# A nanobody against a bacterial type-4 uracil-DNA glycosylase

The surface this nanobody covers on the type-4 uracil-DNA glycosylase, a bacterial DNA repair enzyme, takes in the N-terminus, the end of a helix with the loop that follows, a second loop and a stretch near the C-terminus. All structures and binding outcomes here are computed rather than measured.

Target: MDSLTEIARQVSNCTDCPLNKTRTNTVPGDGPETASIMIIGEAPGYNEDQQGRPFVGAAGRLLDQLLRSIDMKREEVFITNTVKCRPINNRDPLLDETAACKKYLDRQINLISPQVIVTLGRYALSAFMPNAKISNVRGIAQNVNNQIVFPIYHPAAALRQNKFRQIISEDMQKLSTLLNSKGDPGPDDNDPKSQQLSMF

Starting nanobody (VHH): QVQLQESGGGLVQPGGSLRLSCAASGSTINNNDVGWYRQAPGKQREPVAISKRNGYLNYAEPVKGRFTISRDNAQNKVYLQMNSLKPEDTAVYYCWLLVGRTRTESWGQGTQVTVSS

Co-folded model of the target and the binder:
């Protein structure tokens, strides 16, 4: 049986791209297989590399505050990045690095089957919508191959510029509204093509 | 209140086949995870085959290539086709549903499968 534990084990031994040579620890992700929300960032930073856990630095603490602002706890969601190993000096990952690591992200998405994927920043967004401009789609639920994707700016942007903090906070409130309206179950329904209709 | 009703269990010789069926009511299986678990005497309940809401199929290693999970969303049913059965497959088989939105699990009462000569 495939599982998040098995993926994490394979990630810890992975040598499929050059990032393996400079990482301290891999960062496969954290959270339950039953999570309804999957949060996907770009790459591990220094603190994440040292601890083997996602989003444990300053951007991670802001992410925790944002989740609490919509009555969600970190342990209720699954958090990961498009690459599982830290790029040296926190550079952006290269396309071949992301491609080599994509198999783990795809397996995580399949195992979790989340109701909503929240992308943090343009690199995570490009894994789902390569031609989209984050400024045009952030805060708006997107349907990508029957998966709801909700793009927001990366919390790290808010650490650099106050204007992003307010934008991200407003987008989190839109996410909360989306989750509450999507949560209503339809009646028992023998038509498998019927979907609960919600624009989010 | 979700209800799951299994059928199709029974006694079969090694190498034989059975098809389990699970009828769901109180919730659609569409857009939810569904599957089969089993519990052999003296062992913990274990997953056998899971059909995720996105169409991904996850099988336990001992059953890969022998068992096939499928669903009929129109009839709100889940199936487990079990081929090349072995004595080690002897267990109570449980239908399982996870409502992904609320993360609420529902279980059937179970159906006995016995593989013996």
């Amino acid at each position: 049986m495939d599982s998040l534990t098995e993926i994490a084990r394979q990630v810890s031994n992975c040598t499929d791209c050059p990032l393996n040579k400079t990482r301290t620890n891999t960062v496969p992700g954290d959270g339950p297989e039953t999570a309804s929300i999957m949060i996907i960032g770009e790459a591990p930073g220094y603190n994440e590399d040292q601890q083997g856990r996602p989003f444990v630095g300053a951007a991670g603490r802001l992410l925790d505050q944002l989740l609490r602002s919509i009555d969600m706890k970190r342990e209720e969601v699954f958090i990961t990045n498009t690459v599982k190993c830290r790029p040296i000096n926190n550079r952006d990952p290269l396309l071949d690095e992301t491609a080599a690591c994509k198999k783990y992200l795809d397996r995580q998405i399949n195992l979790i089957s989340p109701q909503v994927i929240v992308t943090l920043g343009r690199y995570a967004l490009s894994a789902f919508m390569p031609n989209a401009k984050i400024s045009n789609v952030r805060g708006i639920a997107q349907n990508v191959n029957n998966q709801i994707v909700f793009p927001i700016y990366h919390p790290a942007a808010a650490l650099r510029q106050n204007k992003f903090r307010q934008i991200i906070s407003e987008d989190m409130q839109k996410l909360s509204t989306l989750l509450n309206s999507k949560g209503d179950p339809g009646p028992d329904d023998n038509d498998p093509k019927s979907q609960q209709l919600s624009m989010f | 209140q979700v209800q799951l009703q299994e059928s199709g269990g029974g006694l079969v010789q090694p190498g034989g086949s059975l098809r389990l069926s699970c009828a769901a009511s109180g919730s659609t299986i569409n857009n939810n995870d569904v599957g089969w678990y089993r519990q052999a005497p003296g062992k913990q309940r274990e997953p056998v085959a899971i059909s995720k809401r996105n169409g991904y199929l996850n099988y336990a290693e001992p059953v890969k290539g022998r068992f096939t999970i499928s669903r009929d969303n129109a009839q709100n049913k889940v199936y487990l086709q079990m081929n090349s059965l072995k004595p080690e497959d002897t267990a109570v088989y449980y239908c399982w549903l996870l409502v992904g939105r609320t993360r609420t699990e529902s279980w059937g009462q179970g159906t006995q499968v016995t593989v013996s000569s």

Numbering runs sequentially along each chain, without an antibody scheme. Substitutions are always in the binder, and each variant is compared with its parent, the best design so far.

At the start, the binder's CDR2 (K52, R53, N54 and Y56) lies along target N110 to P114, while N58 and framework P47 meet the target's N-terminus. In CDR3, L98 and R103 rest on target T34, and R101 reaches target K182 to D184.

## CDR2 and the target's N-terminus

The N58Y variant's engagement with the target likely fades sharply. In the parent, N58 sits against target M1 and D2 and hydrogen-bonds to the D2 backbone. With tyrosine there, no reliable binding pose emerges. A small amide can approach a backbone closely, whereas a bulky ring probably cannot fit the same space or reproduce that bond.

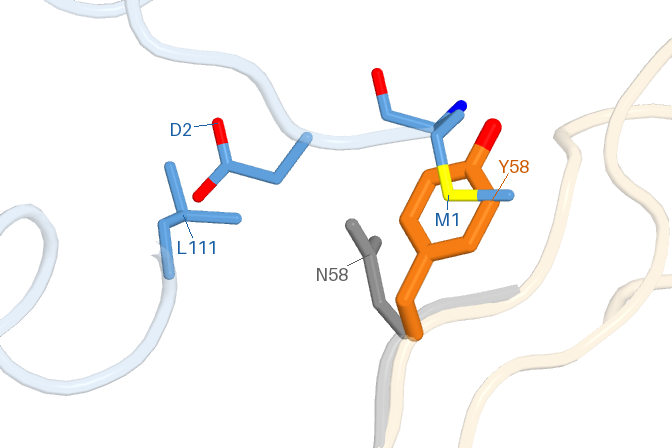
N58Y laid onto the parent's pose near target M1, D2 and L111, with the old side chain gray, the new one orange and target residues blue. Dashes in these pictures mark polar contacts in a single prediction; the text counts only contacts that most of the models share.

With D33N and N54V, the predicted grip is far looser than before, and the binder has no dependable placement. Binder D33 only grazes target S113 in the parent, but N54 hydrogen-bonds to target N110 and S113. Valine's side chain cannot hydrogen-bond, which makes it the likelier cause, though the pair does not separate the effects.

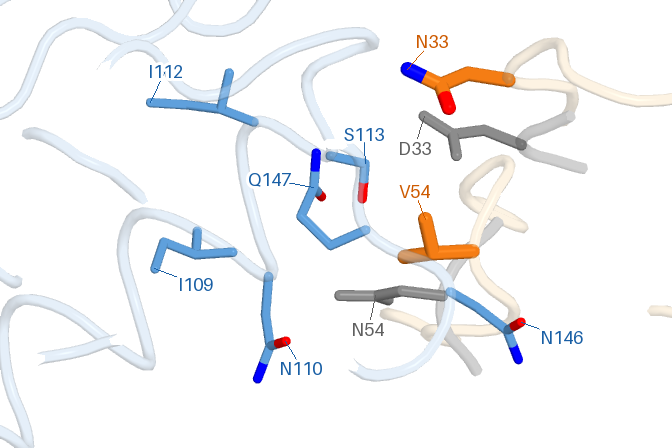
N54V and D33N with target I109, N110, I112, S113, N146 and Q147.

In the Y59L variant, the modelled interaction is about preserved. Tyrosine and leucine each just brush target M1, although the pose shifts. The ring and hydroxyl seem to contribute little, and the starting design stays the parent.

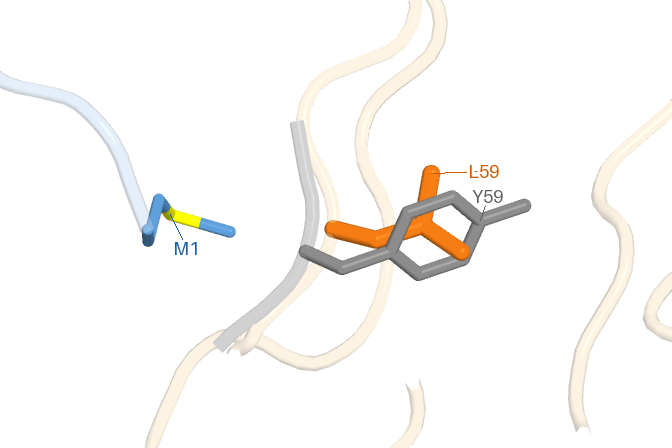
Y59L beside target M1.

For D33E, I50D and R53P together, predicted affinity falls steeply, and no credible pose remains. The parent's R53 lies against target S113 and hydrogen-bonds to the P114 backbone. Proline gives up that long hydrogen-bond donor and constrains the loop. I50D also places a charge where isoleucine skims the greasy target M1, and D33E lengthens an acid near target S113. Any of these could contribute.

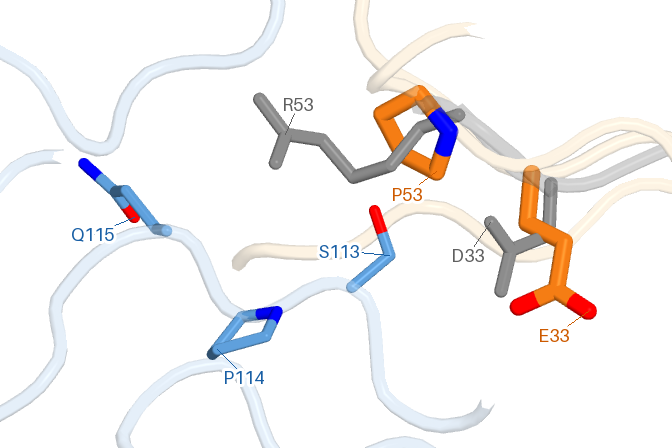
R53P and D33E with target S113, P114 and Q115.

Combine G26N, S27T and N58Q, and engagement likely fades by a clear margin. Positions 26 and 27 have no lasting target contact before or after. Q58 keeps the contact with target M1 and the bond to the D2 backbone, but no longer packs against D2. The pose shifts, and binder N54 loses its bond to target N110. Glutamine's extra methylene may displace CDR2, though the CDR1 changes could also matter.

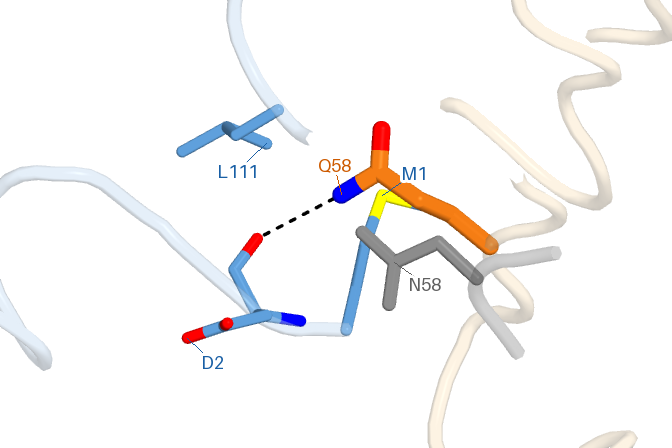
N58Q with target M1, D2 and L111.

The variant with S27D and N58Y has a much looser predicted grip, with no convincing pose. S27 has no regular partner on the target to lose, while N58 is bonded to the target's D2 backbone. N58Y has this effect alone, so all we learn about S27D is that it does not compensate.

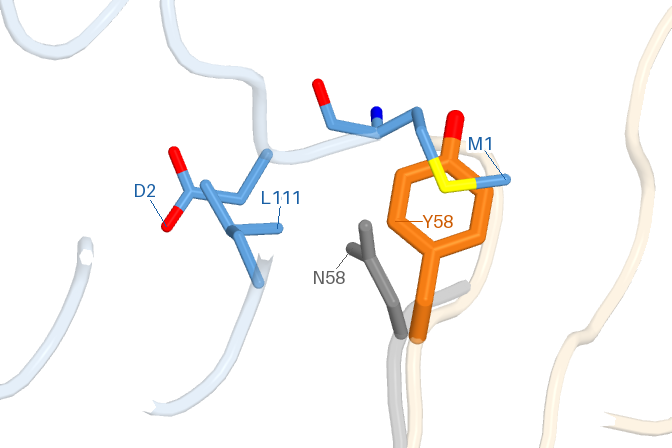
N58Y laid onto the parent's pose beside target M1, D2 and L111.

## CDR1 and CDR2 around target S113

With D33N alone, the modelled interaction is strengthened, and this variant becomes the parent. Aspartate only grazes target S113, and asparagine lightly touches both I112 and S113. The clearer gains are elsewhere: binder K52 forms a salt bridge with target E33, and binder R103 hydrogen-bonds to target T34.

The substitution removes a negative charge with almost no change in size, which may free K52 to pair with the target's acid. It also points to N54V as the problem in the earlier pair.

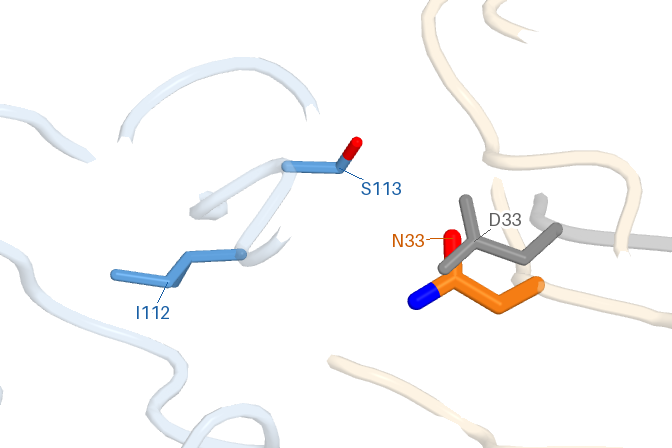
D33N beside target I112 and S113.

For N30P, I50T and N58S, expected affinity drops far below the parent's, and the binder finds no settled pose. Serine may be too short to reach the target's D2 backbone as N58 does. Threonine reduces the hydrophobic surface near target M1, and proline could reshape CDR1 even though N30 has no steady target contact. The blame cannot be assigned.

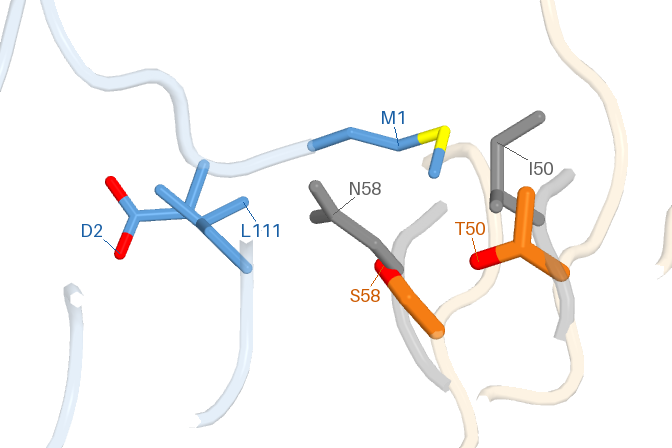
N58S and I50T with target M1, D2 and L111.

With N33H and Y59I, engagement likely intensifies, and both are carried forward. H33 rests properly against target S113, where asparagine only skimmed I112 and S113. Binder N54 now packs against S113 as well. I59 stays as marginal to target M1 as tyrosine was. Histidine, polar and mostly uncharged, plausibly fills the space better with its ring, but neither substitution is tested alone.

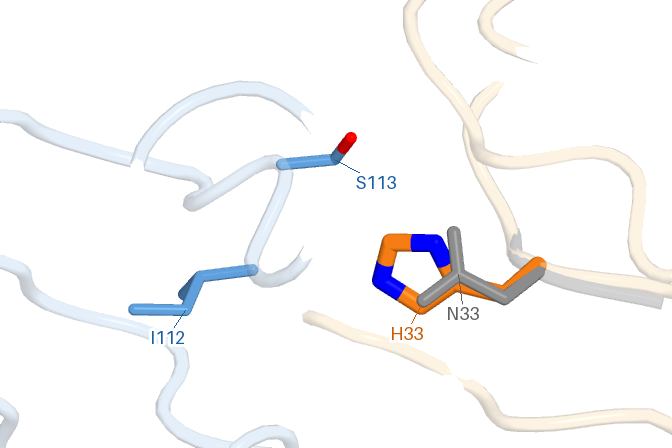
N33H beside target I112 and S113.

The predicted grip of the variant carrying R53N, N54Y and N58Y is far looser, and no trustworthy pose is found. In the parent, R53 spans target S113 to Q115, N54 bonds to N110 and S113, and N58 holds the D2 backbone. Shortening the arginine and swapping the amides for large rings disturbs much of CDR2 at once. N58Y may be enough to explain the result.

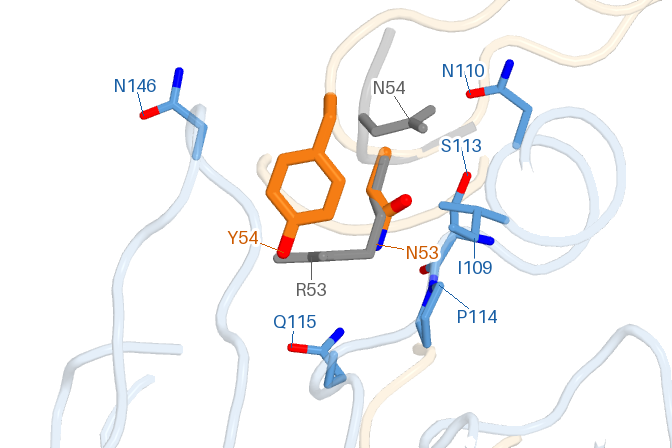
N54Y and R53N laid onto the parent's pose with target I109, N110, S113, P114, Q115 and N146.

## CDR3 and CDR2 across the target's loops

In the variant with S27V and R103H, the modelled interaction is greatly weakened. R103 hydrogen-bonds to target T34, including its backbone, and lies against T34 and A35. Histidine still touches T34 but loses the bonds and A35, presumably because it lacks arginine's reach. Binder R101 also comes away from target Q115. S27V removes only a faint contact with target P187, so position 103 is the stronger suspect.

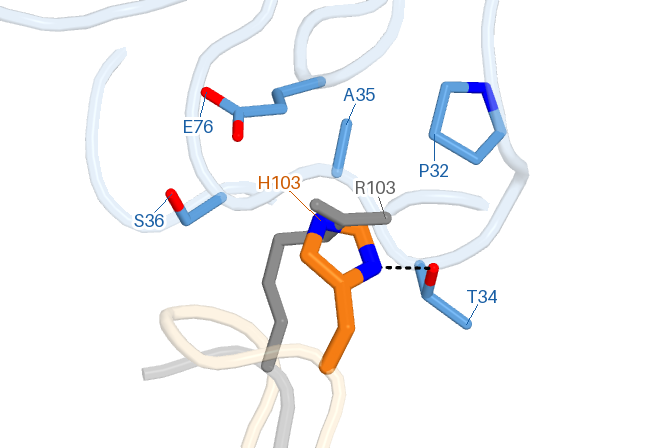
R103H with target P32, T34, A35, S36 and E76.

For N54S with N58Y, predicted affinity falls a long way, and the pose becomes unreliable. Serine shortens the side chain that bonds to target N110 and S113, while tyrosine replaces the amide at the D2 backbone. Since N58Y is so disruptive alone in the starting design, this tells us little about serine.

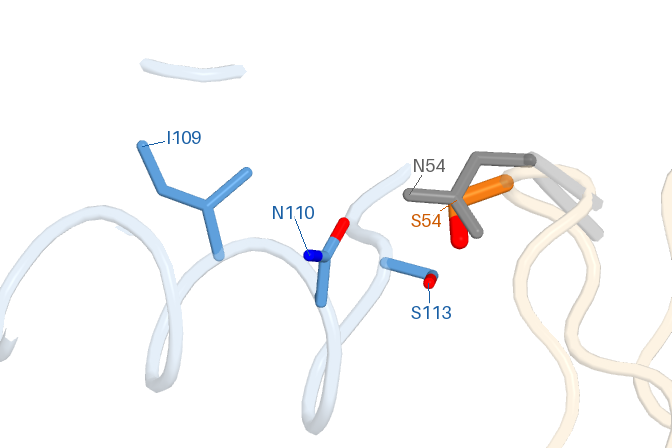
N54S laid onto the parent's pose with target I109, N110 and S113.

With S27G, N54S and G100A, engagement likely intensifies, making this the new parent. S54 keeps a hydrogen bond to target S113, while giving up the packing there and the bond to N110. A100 settles against target Q115, where glycine only brushed S36 and Q115. G27 drops the faint touch on target P187.

Nearby, binder Y56 gains target L111. Binder K52 moves its packing from target L111 to I112 and loses its salt bridge to target E33, so that bridge appears dispensable. The added methyl at 100 and a closer fit of CDR2 against the helix are both plausible reasons for the gain, but no substitution is isolated.

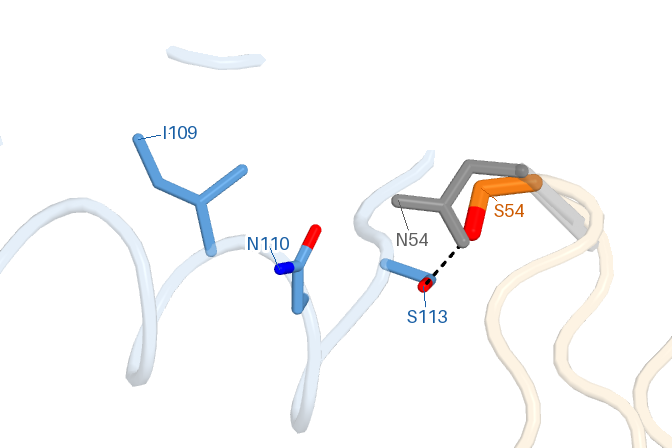
N54S beside target I109, N110 and S113.

The I59F variant's predicted grip is about as tight as before, and the parent keeps I59. Phenylalanine makes only glancing contact with target M1, just as isoleucine, leucine and tyrosine do. This position seems too peripheral for side-chain shape to matter much.

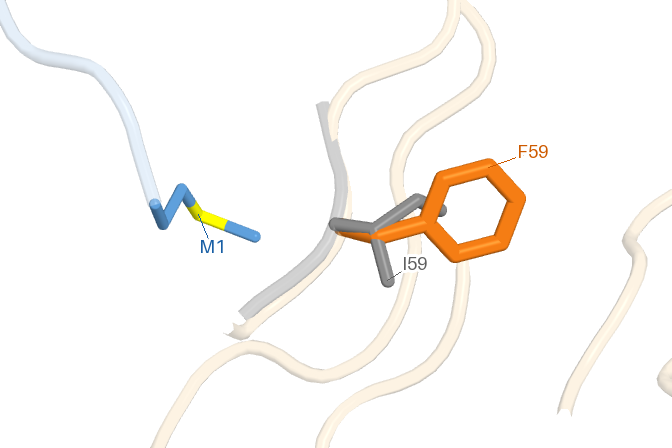
I59F beside target M1.

With S54V and R103Y, the modelled interaction is severely weakened, leaving no well-defined pose. Valine removes the hydroxyl that bonds to target S113. Tyrosine is poorly shaped to copy arginine's flexible reach to target T34 and A35. Both changes threaten polar anchors, and either could be responsible.

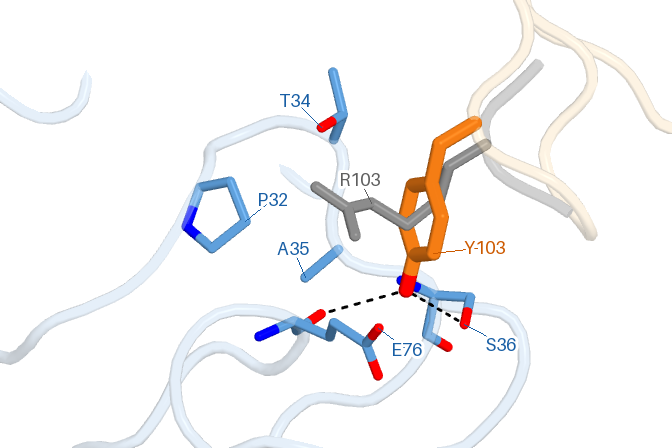
R103Y with target P32, T34, A35, S36 and E76.

For R53N and N58D, computed affinity falls heavily, again without a believable pose. Asparagine is probably too short to cover target S113 and Q115 and bond to the P114 backbone as R53 does. Aspartate matches N58 in size, but lacks its hydrogen-bond donor and brings a negative charge close to target D2. Their shares of the loss are unknown.

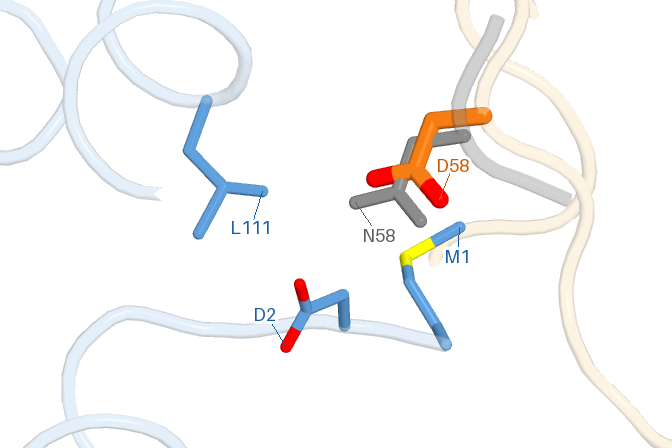
N58D with target M1, D2 and L111.

The R103L variant's engagement likely fades sharply. Leucine stays against target T34, but arginine's hydrogen bonds and its contact with A35 disappear, and binder K52 loses target I112. This substitution stands alone, and it suggests that hydrophobic contact with T34 cannot replace the long polar side chain.

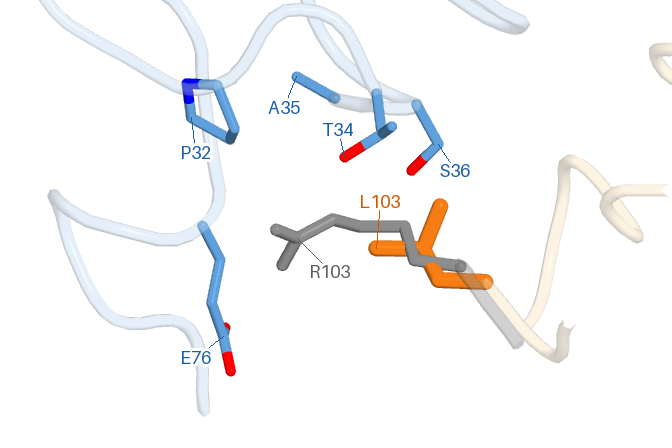
R103L with target P32, T34, A35, S36 and E76.

## The interface as a whole

The best design is the variant that introduced S27G, N54S and G100A. Relative to the start, it also carries D33H (by way of asparagine) and Y59I. It is predicted to bind far better than the starting nanobody, with a confidently modelled interface.

Final nanobody: QVQLQESGGGLVQPGGSLRLSCAASGGTINNNHVGWYRQAPGKQREPVAISKRSGYLNIAEPVKGRFTISRDNAQNKVYLQMNSLKPEDTAVYYCWLLVARTRTESWGQGTQVTVSS

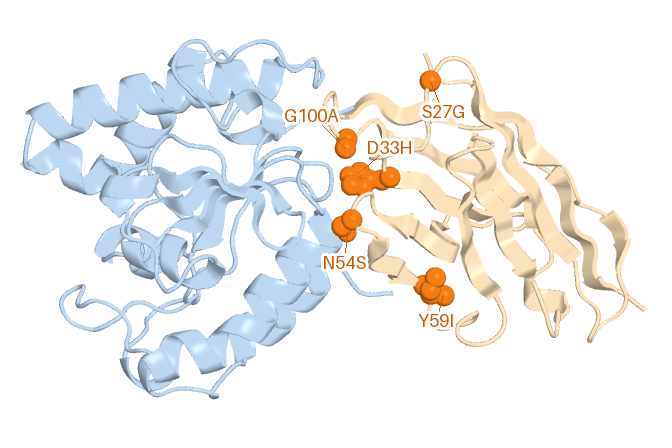
The final complex, with the target pale blue, the binder pale orange and side chains that differ from the start as orange spheres.

The predictions favor a binder that hydrogen-bonds to the target's exposed backbone with side chains of the right length. The best-supported anchors are binder N58, a compact amide at target M1 and D2, and R103, a long donor at target T34 and A35. Every variant that replaces either has weaker predicted binding. R53 at target S113 to Q115 also looks worth keeping, although it is only changed alongside other residues.

Around target S113, the models favor a small hydrogen-bonding residue at binder position 54, serine or asparagine, and asparagine or histidine in place of the acid at 33. Alanine at 100 appears to suit target Q115. Binder P47, K52, Y56, L98 and R101 complete the interface, with R101 now bonded to the target's L179 backbone, but none is varied here. Position 59 accepts several large hydrophobic side chains.

The clearest things to avoid are tyrosine at 58 and leucine at 103. On the evidence of combined substitutions, the predictions also disfavor valine at 54, proline or asparagine at 53, glutamine, serine or aspartate at 58, and rings at 103.